Mutational analysis of an antibody Fv designed against an Asgard glutaredoxin

The site on this Asgard group glutaredoxin poses a problem of mixed chemistry. Acidic and basic side chains lie side by side, next to hydrophobic patches and a strand offering backbone hydrogen bonds. A binder must cover the nonpolar surface without burying unpaired charges.

Target: MHEDIVNFLEENGKASGHTIKVYALSTCGFCKRALQFLRDNTITFKFVYVDLLHPEIKDKVKNDLVKKYRERLAFPFIVLDEDKENQRVIVGFLQDEFEEILKKV

Starting Fv: VH: EVQLVESGGGLVQPGGSLRLSCVASGFTFSSYNMNWVRQAPGKGLEWLSYIRSSSSITYYADSVKGRFTISRDNAKNSMYLQMNSLRAEDTAVYYCVRPAGNTVSMNSPRLMDSWGQGTLVTVSS VL: DIVMTQSPLSLPVTPGEPASISCRSSQSFERFGYSNVDWYLQKPGQSPQLLIYLGSFRDSGVPDRFSGSGSGTDFTLKISRVEAEDVGVYYCMQSLSSPTFGQGTRLEIK

Predicted starting complex, target first:
Amino acid sequence: MHEDIVNFLEENGKASGHTIKVYALSTCGFCKRALQFLRDNTITFKFVYVDLLHPEIKDKVKNDLVKKYRERLAFPFIVLDEDKENQRVIVGFLQDEFEEILKKV
Amino acid sequence: EVQLVESGGGLVQPGGSLRLSCVASGFTFSSYNMNWVRQAPGKGLEWLSYIRSSSSITYYADSVKGRFTISRDNAKNSMYLQMNSLRAEDTAVYYCVRPAGNTVSMNSPRLMDSWGQGTLVTVSS
Amino acid sequence: DIVMTQSPLSLPVTPGEPASISCRSSQSFERFGYSNVDWYLQKPGQSPQLLIYLGSFRDSGVPDRFSGSGSGTDFTLKISRVEAEDVGVYYCMQSLSSPTFGQGTRLEIK
């Protein structure tokens, strides 16, 4: 979702067995911690700073996330294995959920 | 199609114990957080407990905290509610409830999409 | 300790007429521009089903005659034209903290 209107930044690393997409805010401490966790563990992921998008695109991305995942919007908003049966959404920096990503390496 | 089937309800005396089970099918159970909700006869809904897919975090309503224990066995696609020190006010239909998605949010159980048919617990002398 | 208070508790409605159900919370819990209130319908003899989430979003398959609105501590579910299939008990629920339901509003055809 959103690849047609958003230029996600990719960070390449080890294949985790998951696709990982991070919606973040550039000023958010939890977002920095989440991205740093993925970097420290050399995990392939892509991300976007939603607060740096044009207002119209930002509003569309925010609205689309709430509609698709039926979840209140807070950051980081992390989608694992988008559109697969094992799709998972993590809202916030929940360390136990991030450690679960590592167990499936 | 998502199915949630509760069992283990019945008649029990005050101070007694029961263990409820919920068997899930039609979805990847191990990826979903789960809830217990109850409804006393002729009364409203009461959320009781929540467990994350990994079992790492549980929450309880104050009305049952210390008496009820939620658990799960992902290999058996099952969730459980151990109910101890039962009281007359625990008489209710107990529902196994799955959230709308396998989203994990900051400390708050949410959005109850799929409900089982319930199992009746009667606490009476 | 968030209390959800619904009114009315009983709502007899003539078919084809509008209905409105209020839910008031003991604390404001809007964050990030979204309400943390969901609405459920329990039809007679059935388990509850989700109608509205995050204050105003209709769940899949819910007719557009249902709408949710409100902010702060005051939330409303509206049915623009009541049909016989709408009979049941409506619950609001907050999910900012441990979930709590309102008392329910029994909608009946008169």
């Amino acid at each position: 979702m959103h690849e047609d209107i958003v230029n996600f930044l990719e960070e390449n690393g080890k294949a985790s067995g998951h696709t990982i997409k991070v919606y973040a805010l550039s000023t958010c401490g939890f977002c920095k911690r989440a991205l740093q966790f993925l970097r420290d563990n050399t995990i392939t992921f892509k991300f976007v700073y939603v607060d740096l998008l044009h207002p119209e695109i930002k509003d569309k991305v925010k609205n689309d996330l709430v509609k698709k995942y039926r979840e209140r919007l807070a950051f980081p908003f992390i989608v694992l294995d988008e559109d697969k049966e094992n799709q998972r959404v993590i809202v916030g920096f929940l360390q136990d959920e991030f450690e679960e990503i590592l167990k499936k390496v | 199609e998502v199915q949630l089937v509760e069992s283990g309800g019945g008649l029990v005396q005050p101070g007694g114990s029961l263990r409820l089970s919920c068997v899930a099918s039609g979805f990847t159970f191990s990826s979903y957080n789960m809830n217990w909700v109850r409804q006393a006869p002729g009364k409203g809904l009461e959320w009781l407990s929540y467990i994350r897919s990994s079992s790492s975090i549980t929450y309880y309503a104050d009305s049952v905290k210390g008496r009820f224990t939620i658990s799960r066995d992902n290999a058996k696609n099952s969730m459980y509610l151990q109910m101890n020190s039962l009281r007359a006010e625990d008489t209710a239909v107990y529902y196994c409830v799955r959230p709308a998605g396998n989203t994990v949010s900051m400390n708050s159980p949410r959005l109850m999409d799929s409900w089982g048919q319930g199992t009746l617990v009667t606490v009476s002398s | 300790d968030i209390v959800m208070t619904q009114s009315p508790l009983s709502l007899p409605v003539t078919p084809g007429e509008p209905a409105s159900i209020s839910c008031r919370s003991s604390q404001s819990f809007e964050r990030f521009g979204y309400s943390n209130v969901d609405w459920y319908l329990q039809k007679p003899g059935q388990s509850p089903q989700l109608l509205i989430y995050l204050g105003s979003f209709r769940d899949s398959g819910v007719p557009d005659r249902f709408s949710g609105s409100g902010s702060g501590t005051d939330f409303t579910l509206k049915i623009s034209r009541v049909e016989a299939e709408d009979v049941g008990v409506y619950y609001c629920m907050q999910s900012l903290s441990s979930p709590t339901f309102g008392q329910g509003t029994r909608l009946e055809i008169k």

All structures, and all gains and losses in binding, are computational estimates rather than measurements. H: and L: mark the binder's heavy and light chains, unprefixed residues belong to the target, and numbering is sequential along each chain. Each round mutates the incumbent, the best design so far.

Initially, CDR-H3 pairs with the backbone of V89 and V91. H:D113 and L:D59 form salt bridges with R70, as do H:R110 with E71 and H:R52 with D96, while light-chain aromatics cover V66.

Round 1. Predicted binding after L:N36Q+L:Y53I deteriorates sharply. In the incumbent, L:N36 hydrogen-bonds to R72 and the framework residue L:Y53 lies against R70. The variant cannot be placed reliably, so its contacts are unknown. A longer amide may misalign the hydrogen bond, and isoleucine lacks a flat face for arginine.

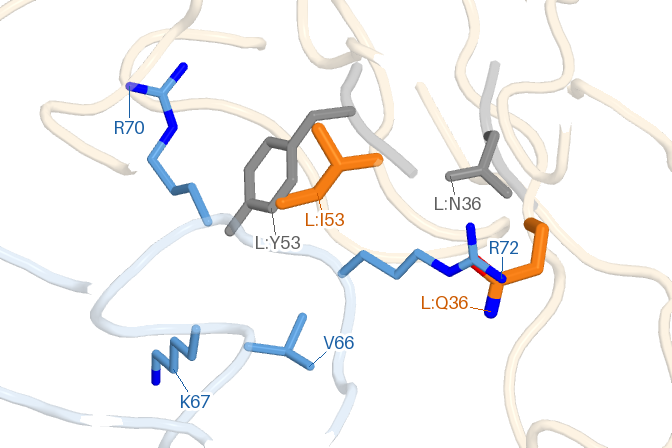
L:Y53I and L:N36Q near R70 and R72, with old side chains gray, new ones orange and target residues blue. The close-ups each come from a single predicted structure, whose polar contacts are dashed; the description keeps to bonds found in a majority of the models.

Round 2. Our model suggests that H:V104D+H:S108W hinders recognition of the target. Within CDR-H3, H:V104 pairs with the target strand and contacts L94 and E97, whereas H:S108 only grazes R72. No dependable complex emerges. Aspartate beside E97 is plausibly repulsive, although the bulky tryptophan may also contribute.

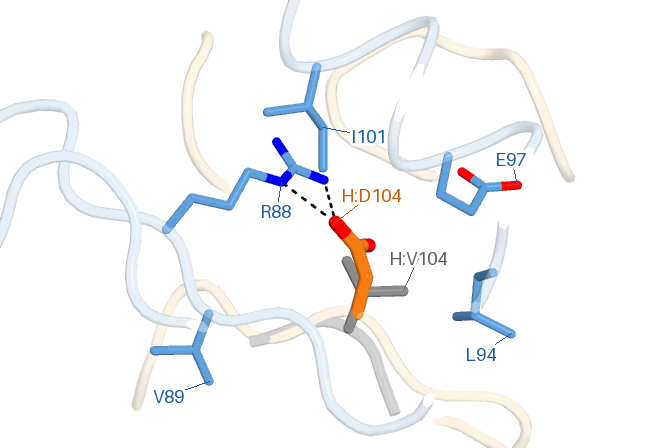
H:V104D with V89, L94 and E97.

Round 3. For H:R52D+L:D59V, we expect binding to be much weaker than the incumbent's. The mutations remove the salt-bridge partners of D96 in CDR-H2 and of R70 in CDR-L2. The new geometry is uncertain, but reversing one charge and deleting the other probably sacrifices both attractions.

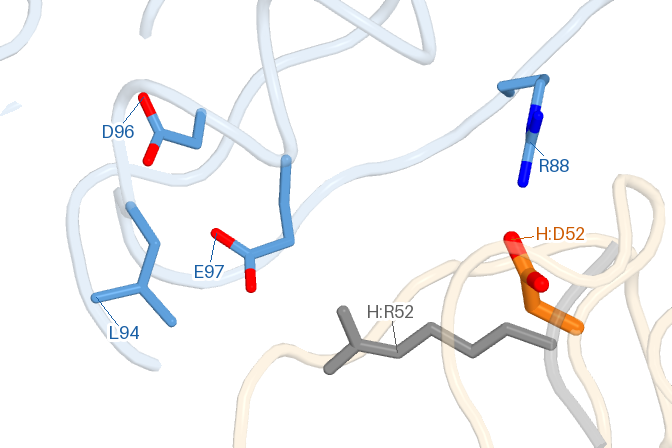
H:R52D beside D96 and E97.

Round 4. Computed binding after H:N102E+H:D113Q falls steeply. In CDR-H3, H:N102 hydrogen-bonds to the Q87 backbone and rests on R88, while H:D113 pairs with R70. Glutamate cannot donate a hydrogen bond as asparagine can, and glutamine cannot balance a charge. Without a trustworthy structure, either explanation remains possible.

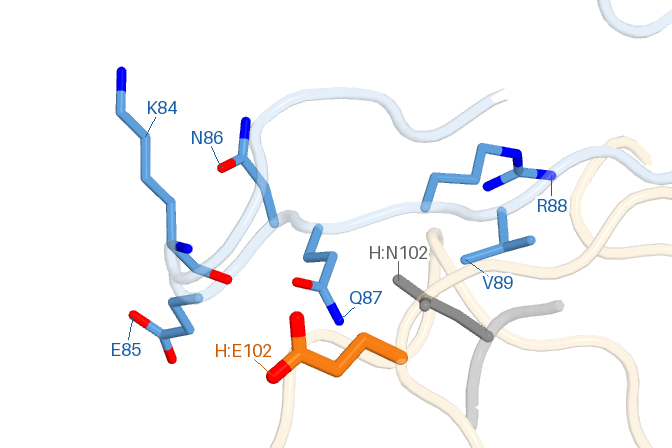
H:N102E near Q87 and R88, with the variant superimposed on the incumbent's pose.

Round 5. The model suggests that H:S53F+H:L111V+L:D59E severely hinders recognition. H:S53 in CDR-H2 loses the hydroxyl available to R88, and two partners of R70 change length, H:L111 shortening and L:D59 lengthening. The binding mode is unresolved, but reach may matter around R70 even when chemical character is conserved.

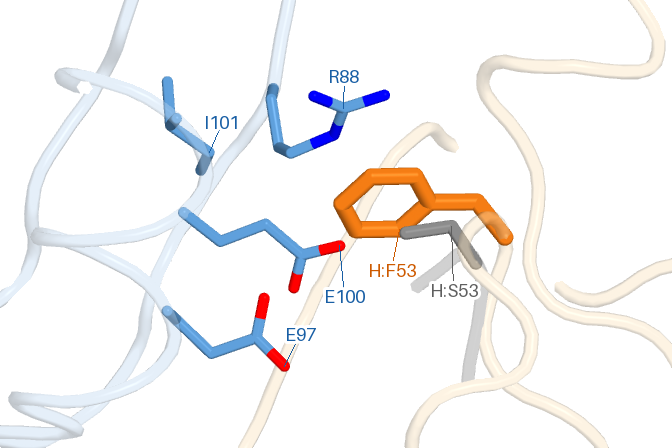
H:S53F with R88, E97, E100 and I101.

Round 6. For H:N102R+H:S105N, expected binding is far below the incumbent's, with no reliable placement. H:S105 in CDR-H3 originally just brushes E71, V91 and L94. Arginine replacing H:N102 could repel R88, but glutamate there also accompanies a loss, so a need for the short neutral amide would fit both rounds better.

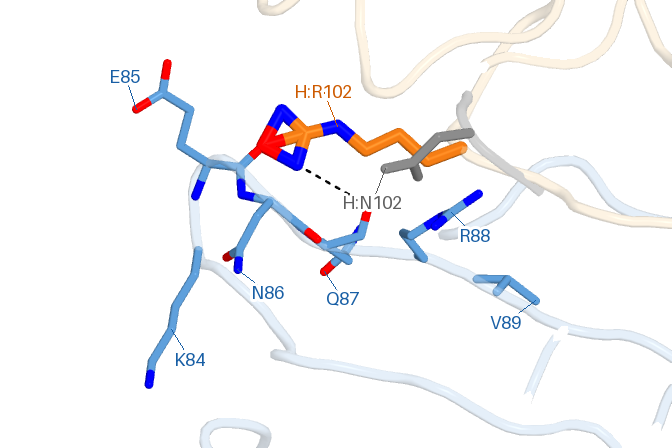
H:N102R beside the target segment from K84 to V89.

Round 7. Modelled binding after H:V104F+H:L111D+L:F57T deteriorates greatly. Three packing sites change together: H:V104 against L94 and E97, H:L111 against R70, and L:F57 of CDR-L2 against V66 and K67. Crowding at the first and lost nonpolar surface at the others are plausible, though the complex is too uncertain to tell.

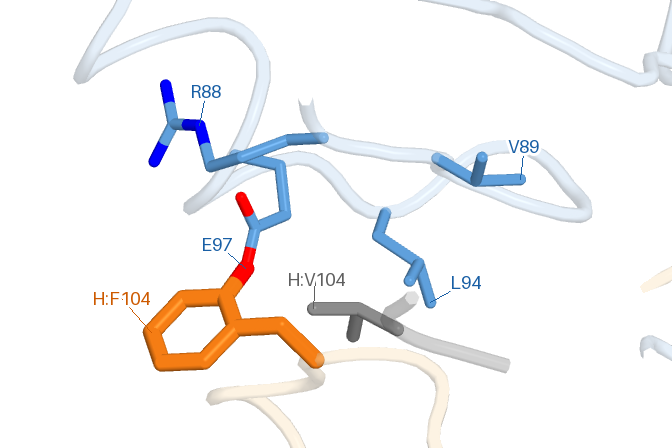
H:V104F near V89, L94 and E97.

Round 8. Our model suggests that H:T28I+H:R110G enhances recognition, and this variant becomes the incumbent. H:R110 in CDR-H3 pairs with E71 but also presses against the like-charged R72, which glycine only skims. Relief of repulsion or crowding may outweigh the lost salt bridge. H:I28 in CDR-H1 makes no persistent contact, though its contribution cannot be excluded. Elsewhere, H:S54 gains a hydrogen bond to E97, L:F32 gains packing with L25 and a backbone hydrogen bond to K62, and L:Y34 leaves V66.

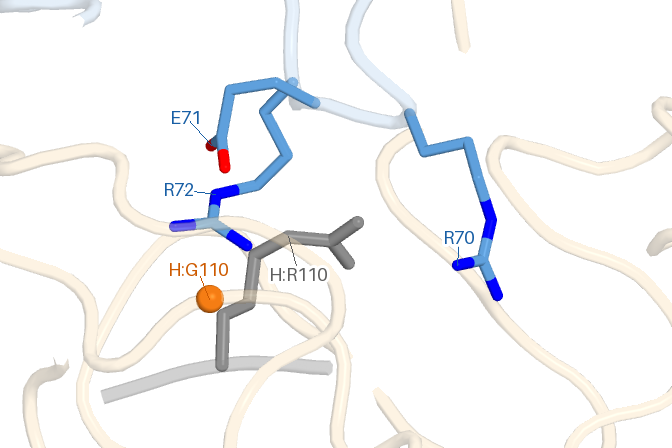
H:R110G with R70, E71 and R72.

Round 9. For H:A100S+L:F32Y+L:N36D, we expect weaker binding than the incumbent's. H:S100 in CDR-H3 adds a hydrogen bond to the R70 backbone. In CDR-L1, however, L:Y32 keeps L73, A74 and F75 but loses L25, and L:D36 loosens its contact with R72 despite the complementary charge. The bond from H:S54 to E97 also disappears. Tyrosine's hydroxyl may suit the nonpolar patch poorly.

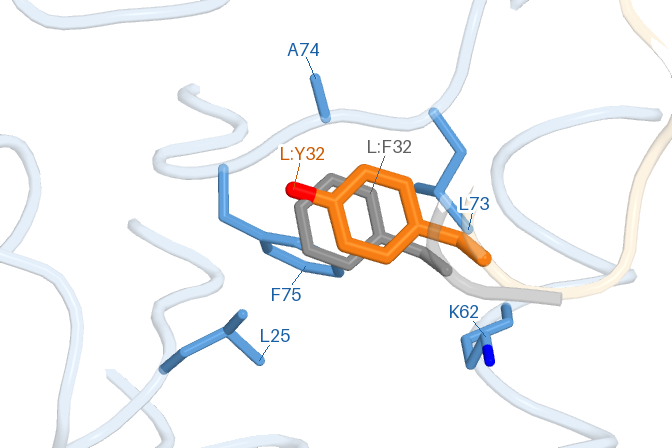
L:F32Y among L25, L73, A74 and F75.

Round 10. Predicted binding after H:V104K+L:S95W drops markedly, leaving no well-defined complex. In this incumbent, H:V104 only lightly contacts V89, and L:S95 in CDR-L3 makes a backbone hydrogen bond to R72. Lysine may be costly to bury beside the strand, and tryptophan could displace the light-chain loop.

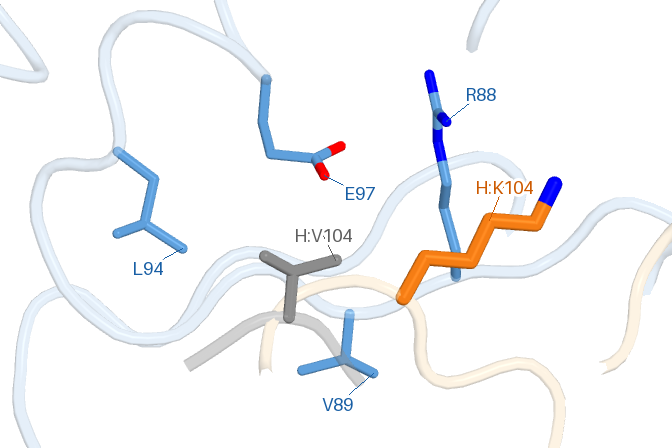
H:V104K with R88, V89, L94 and E97.

Round 11. The model indicates that H:L111K+L:G33D+L:Y34F strongly impairs recognition. In CDR-L1, L:G33 has no lasting contact, but L:Y34 lies against K62 and L73 and hydrogen-bonds to both backbone and side chain of N63. Although no credible structure results, phenylalanine presumably forfeits those bonds, while lysine brings positive charge near R70 and R72.

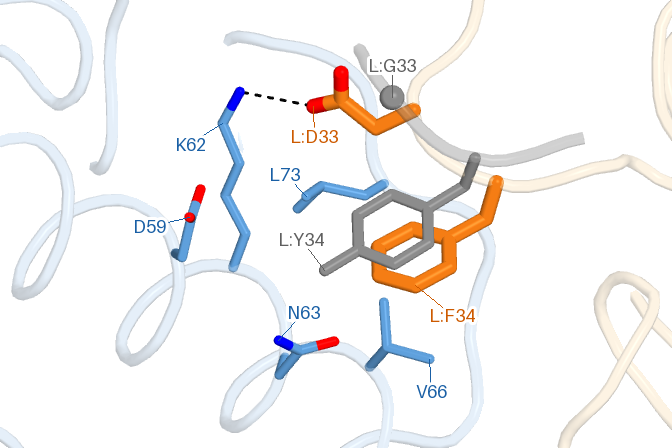
L:Y34F and L:G33D near D59, K62 and N63.

Round 12. For H:S108R+L:F57V+L:D59N, binding is expected to be weaker than the incumbent's. H:R108 trades serine's hydrogen bond to R72 for contact between like charges. L:V57 scarcely reaches V66 and K67, which phenylalanine covers, and L:N59 reduces the R70 salt bridge to a hydrogen bond. Each change could contribute.

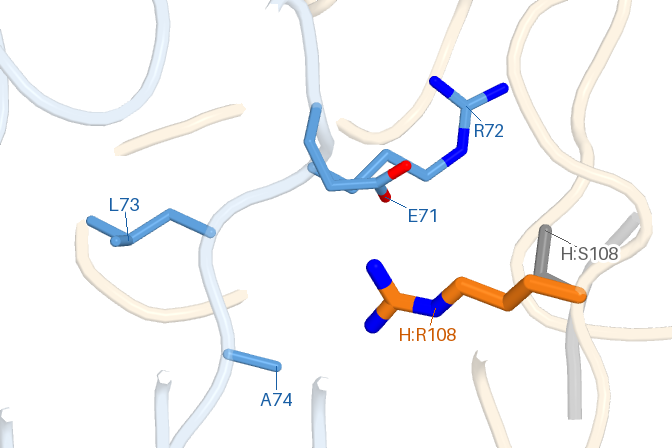
H:S108R beside E71 and R72.

Round 13. Computed binding after H:S105R+L:L54E+L:F57P worsens substantially, and the variant has no settled orientation. In the incumbent's CDR-L2, L:L54 covers V66 and R72, and L:F57 covers V66 and K67. Glutamate and proline may disrupt this nonpolar surface, while arginine may not fit where H:S105 approaches V91 and L94.

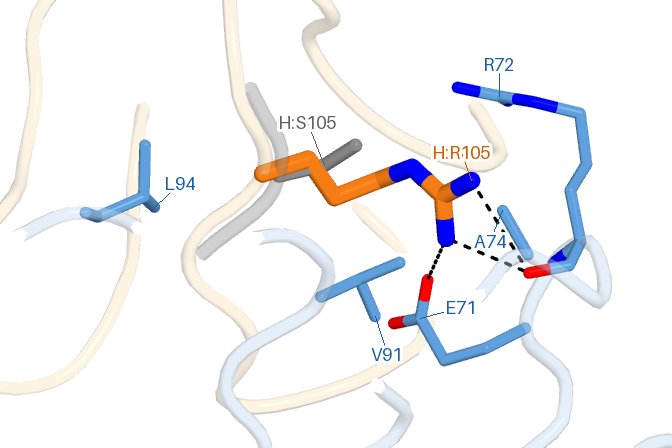
H:S105R with E71, R72, V91 and L94.

Round 14. Our model suggests that H:S53Y+H:T103I+H:G110D hinders recognition. Marginal contacts become firmer: H:Y53 hydrogen-bonds to R88 and E97, H:I103 meets E71, and H:D110 forms a salt bridge with R72. However, the aspartate also sits near E71, and H:S54 loses its bond to E97. Together with round 8, this suggests that either charge at H:110 meets a repelling neighbour.

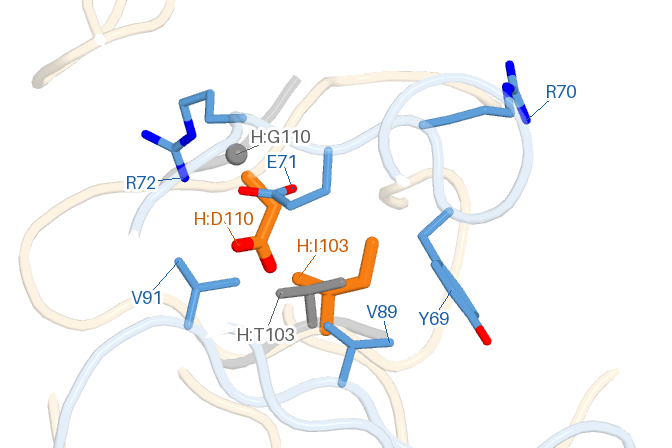
H:T103I and H:G110D near E71, R72, V89 and V91.

Round 15. For H:S54I+H:T103V+H:M112L, we expect stronger binding than the incumbent's, and all three mutations are carried forward. In CDR-H2, H:I54 exchanges a hydrogen bond to E97 for packing against the helical residues E97, E100 and I101. H:S55 now hydrogen-bonds to E97, and H:R52 switches its salt bridge from D96 to E97. In CDR-H3, H:V103 remains peripheral and H:L112 makes no stable contact. Added nonpolar burial with E97 still satisfied is a plausible cause, although no mutation is tested alone.

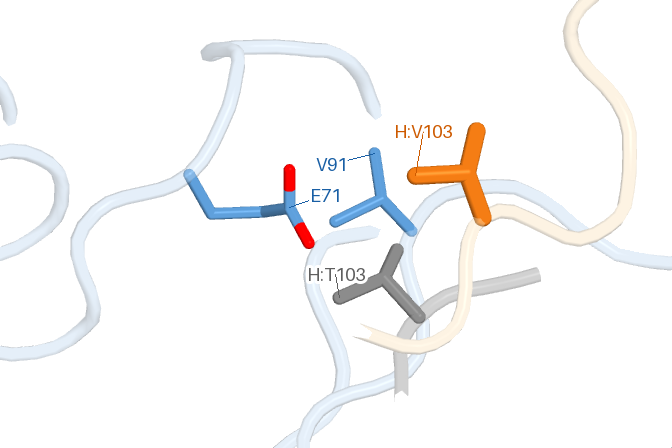
H:T103V near E71 and V91, with the previous binder superimposed on the new pose.

Round 16. Predicted binding after H:V103G+L:D38H+L:Y53Q deteriorates sharply. L:Y53 lies against V66 and R70 and hydrogen-bonds to the V66 backbone, whereas glutamine hardly reaches either residue. L:L54 also loses its packing with R72, and L:F57 with V66. Neither residue at L:38 contacts the target steadily. New contacts, including a backbone hydrogen bond between H:G103 and E71, apparently cannot offset the loosened light-chain patch.

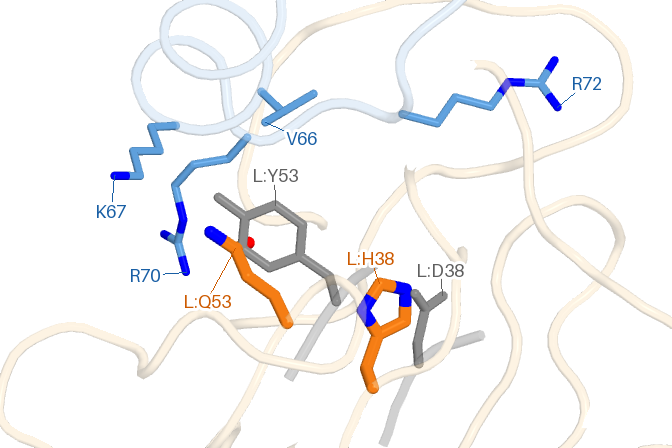
L:Y53Q and L:D38H with V66, K67, R70 and R72.

The best design is that of round 15, carrying H:T28I+H:S54I+H:T103V+H:R110G+H:M112L. It is predicted to bind far better than the starting Fv, and its interface is modelled with moderate confidence.

Final Fv: VH: EVQLVESGGGLVQPGGSLRLSCVASGFIFSSYNMNWVRQAPGKGLEWLSYIRSISSITYYADSVKGRFTISRDNAKNSMYLQMNSLRAEDTAVYYCVRPAGNVVSMNSPGLLDSWGQGTLVTVSS VL: DIVMTQSPLSLPVTPGEPASISCRSSQSFERFGYSNVDWYLQKPGQSPQLLIYLGSFRDSGVPDRFSGSGSGTDFTLKISRVEAEDVGVYYCMQSLSSPTFGQGTRLEIK

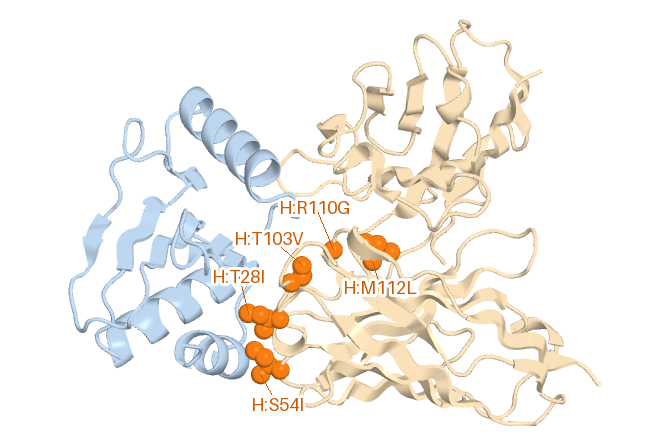
The final complex, with the target pale blue, the binder pale orange and side chains that differ from the start as orange spheres.

Because every round combines mutations, preferences at single positions remain inferences. The predictions favor surrounding R70 with aspartates at H:113 and L:59, tyrosine at L:53 and leucine at H:111. They favor large nonpolar side chains at L:54 and L:57 over V66, phenylalanine at L:32 against L25 and F75, and tyrosine at L:34 to hydrogen-bond with N63. On the heavy chain, they favor valine at H:104, where the backbone pairs with V91, and isoleucine at H:54 against the helix, with H:R52 and H:S55 satisfying E97. Compact neutral residues appear best at H:102, H:105, H:108 and H:110. The predictions disfavor charge at H:104 or beside the E71 and R72 pair, removal of the acids around R70, and smaller replacements for the light-chain aromatics.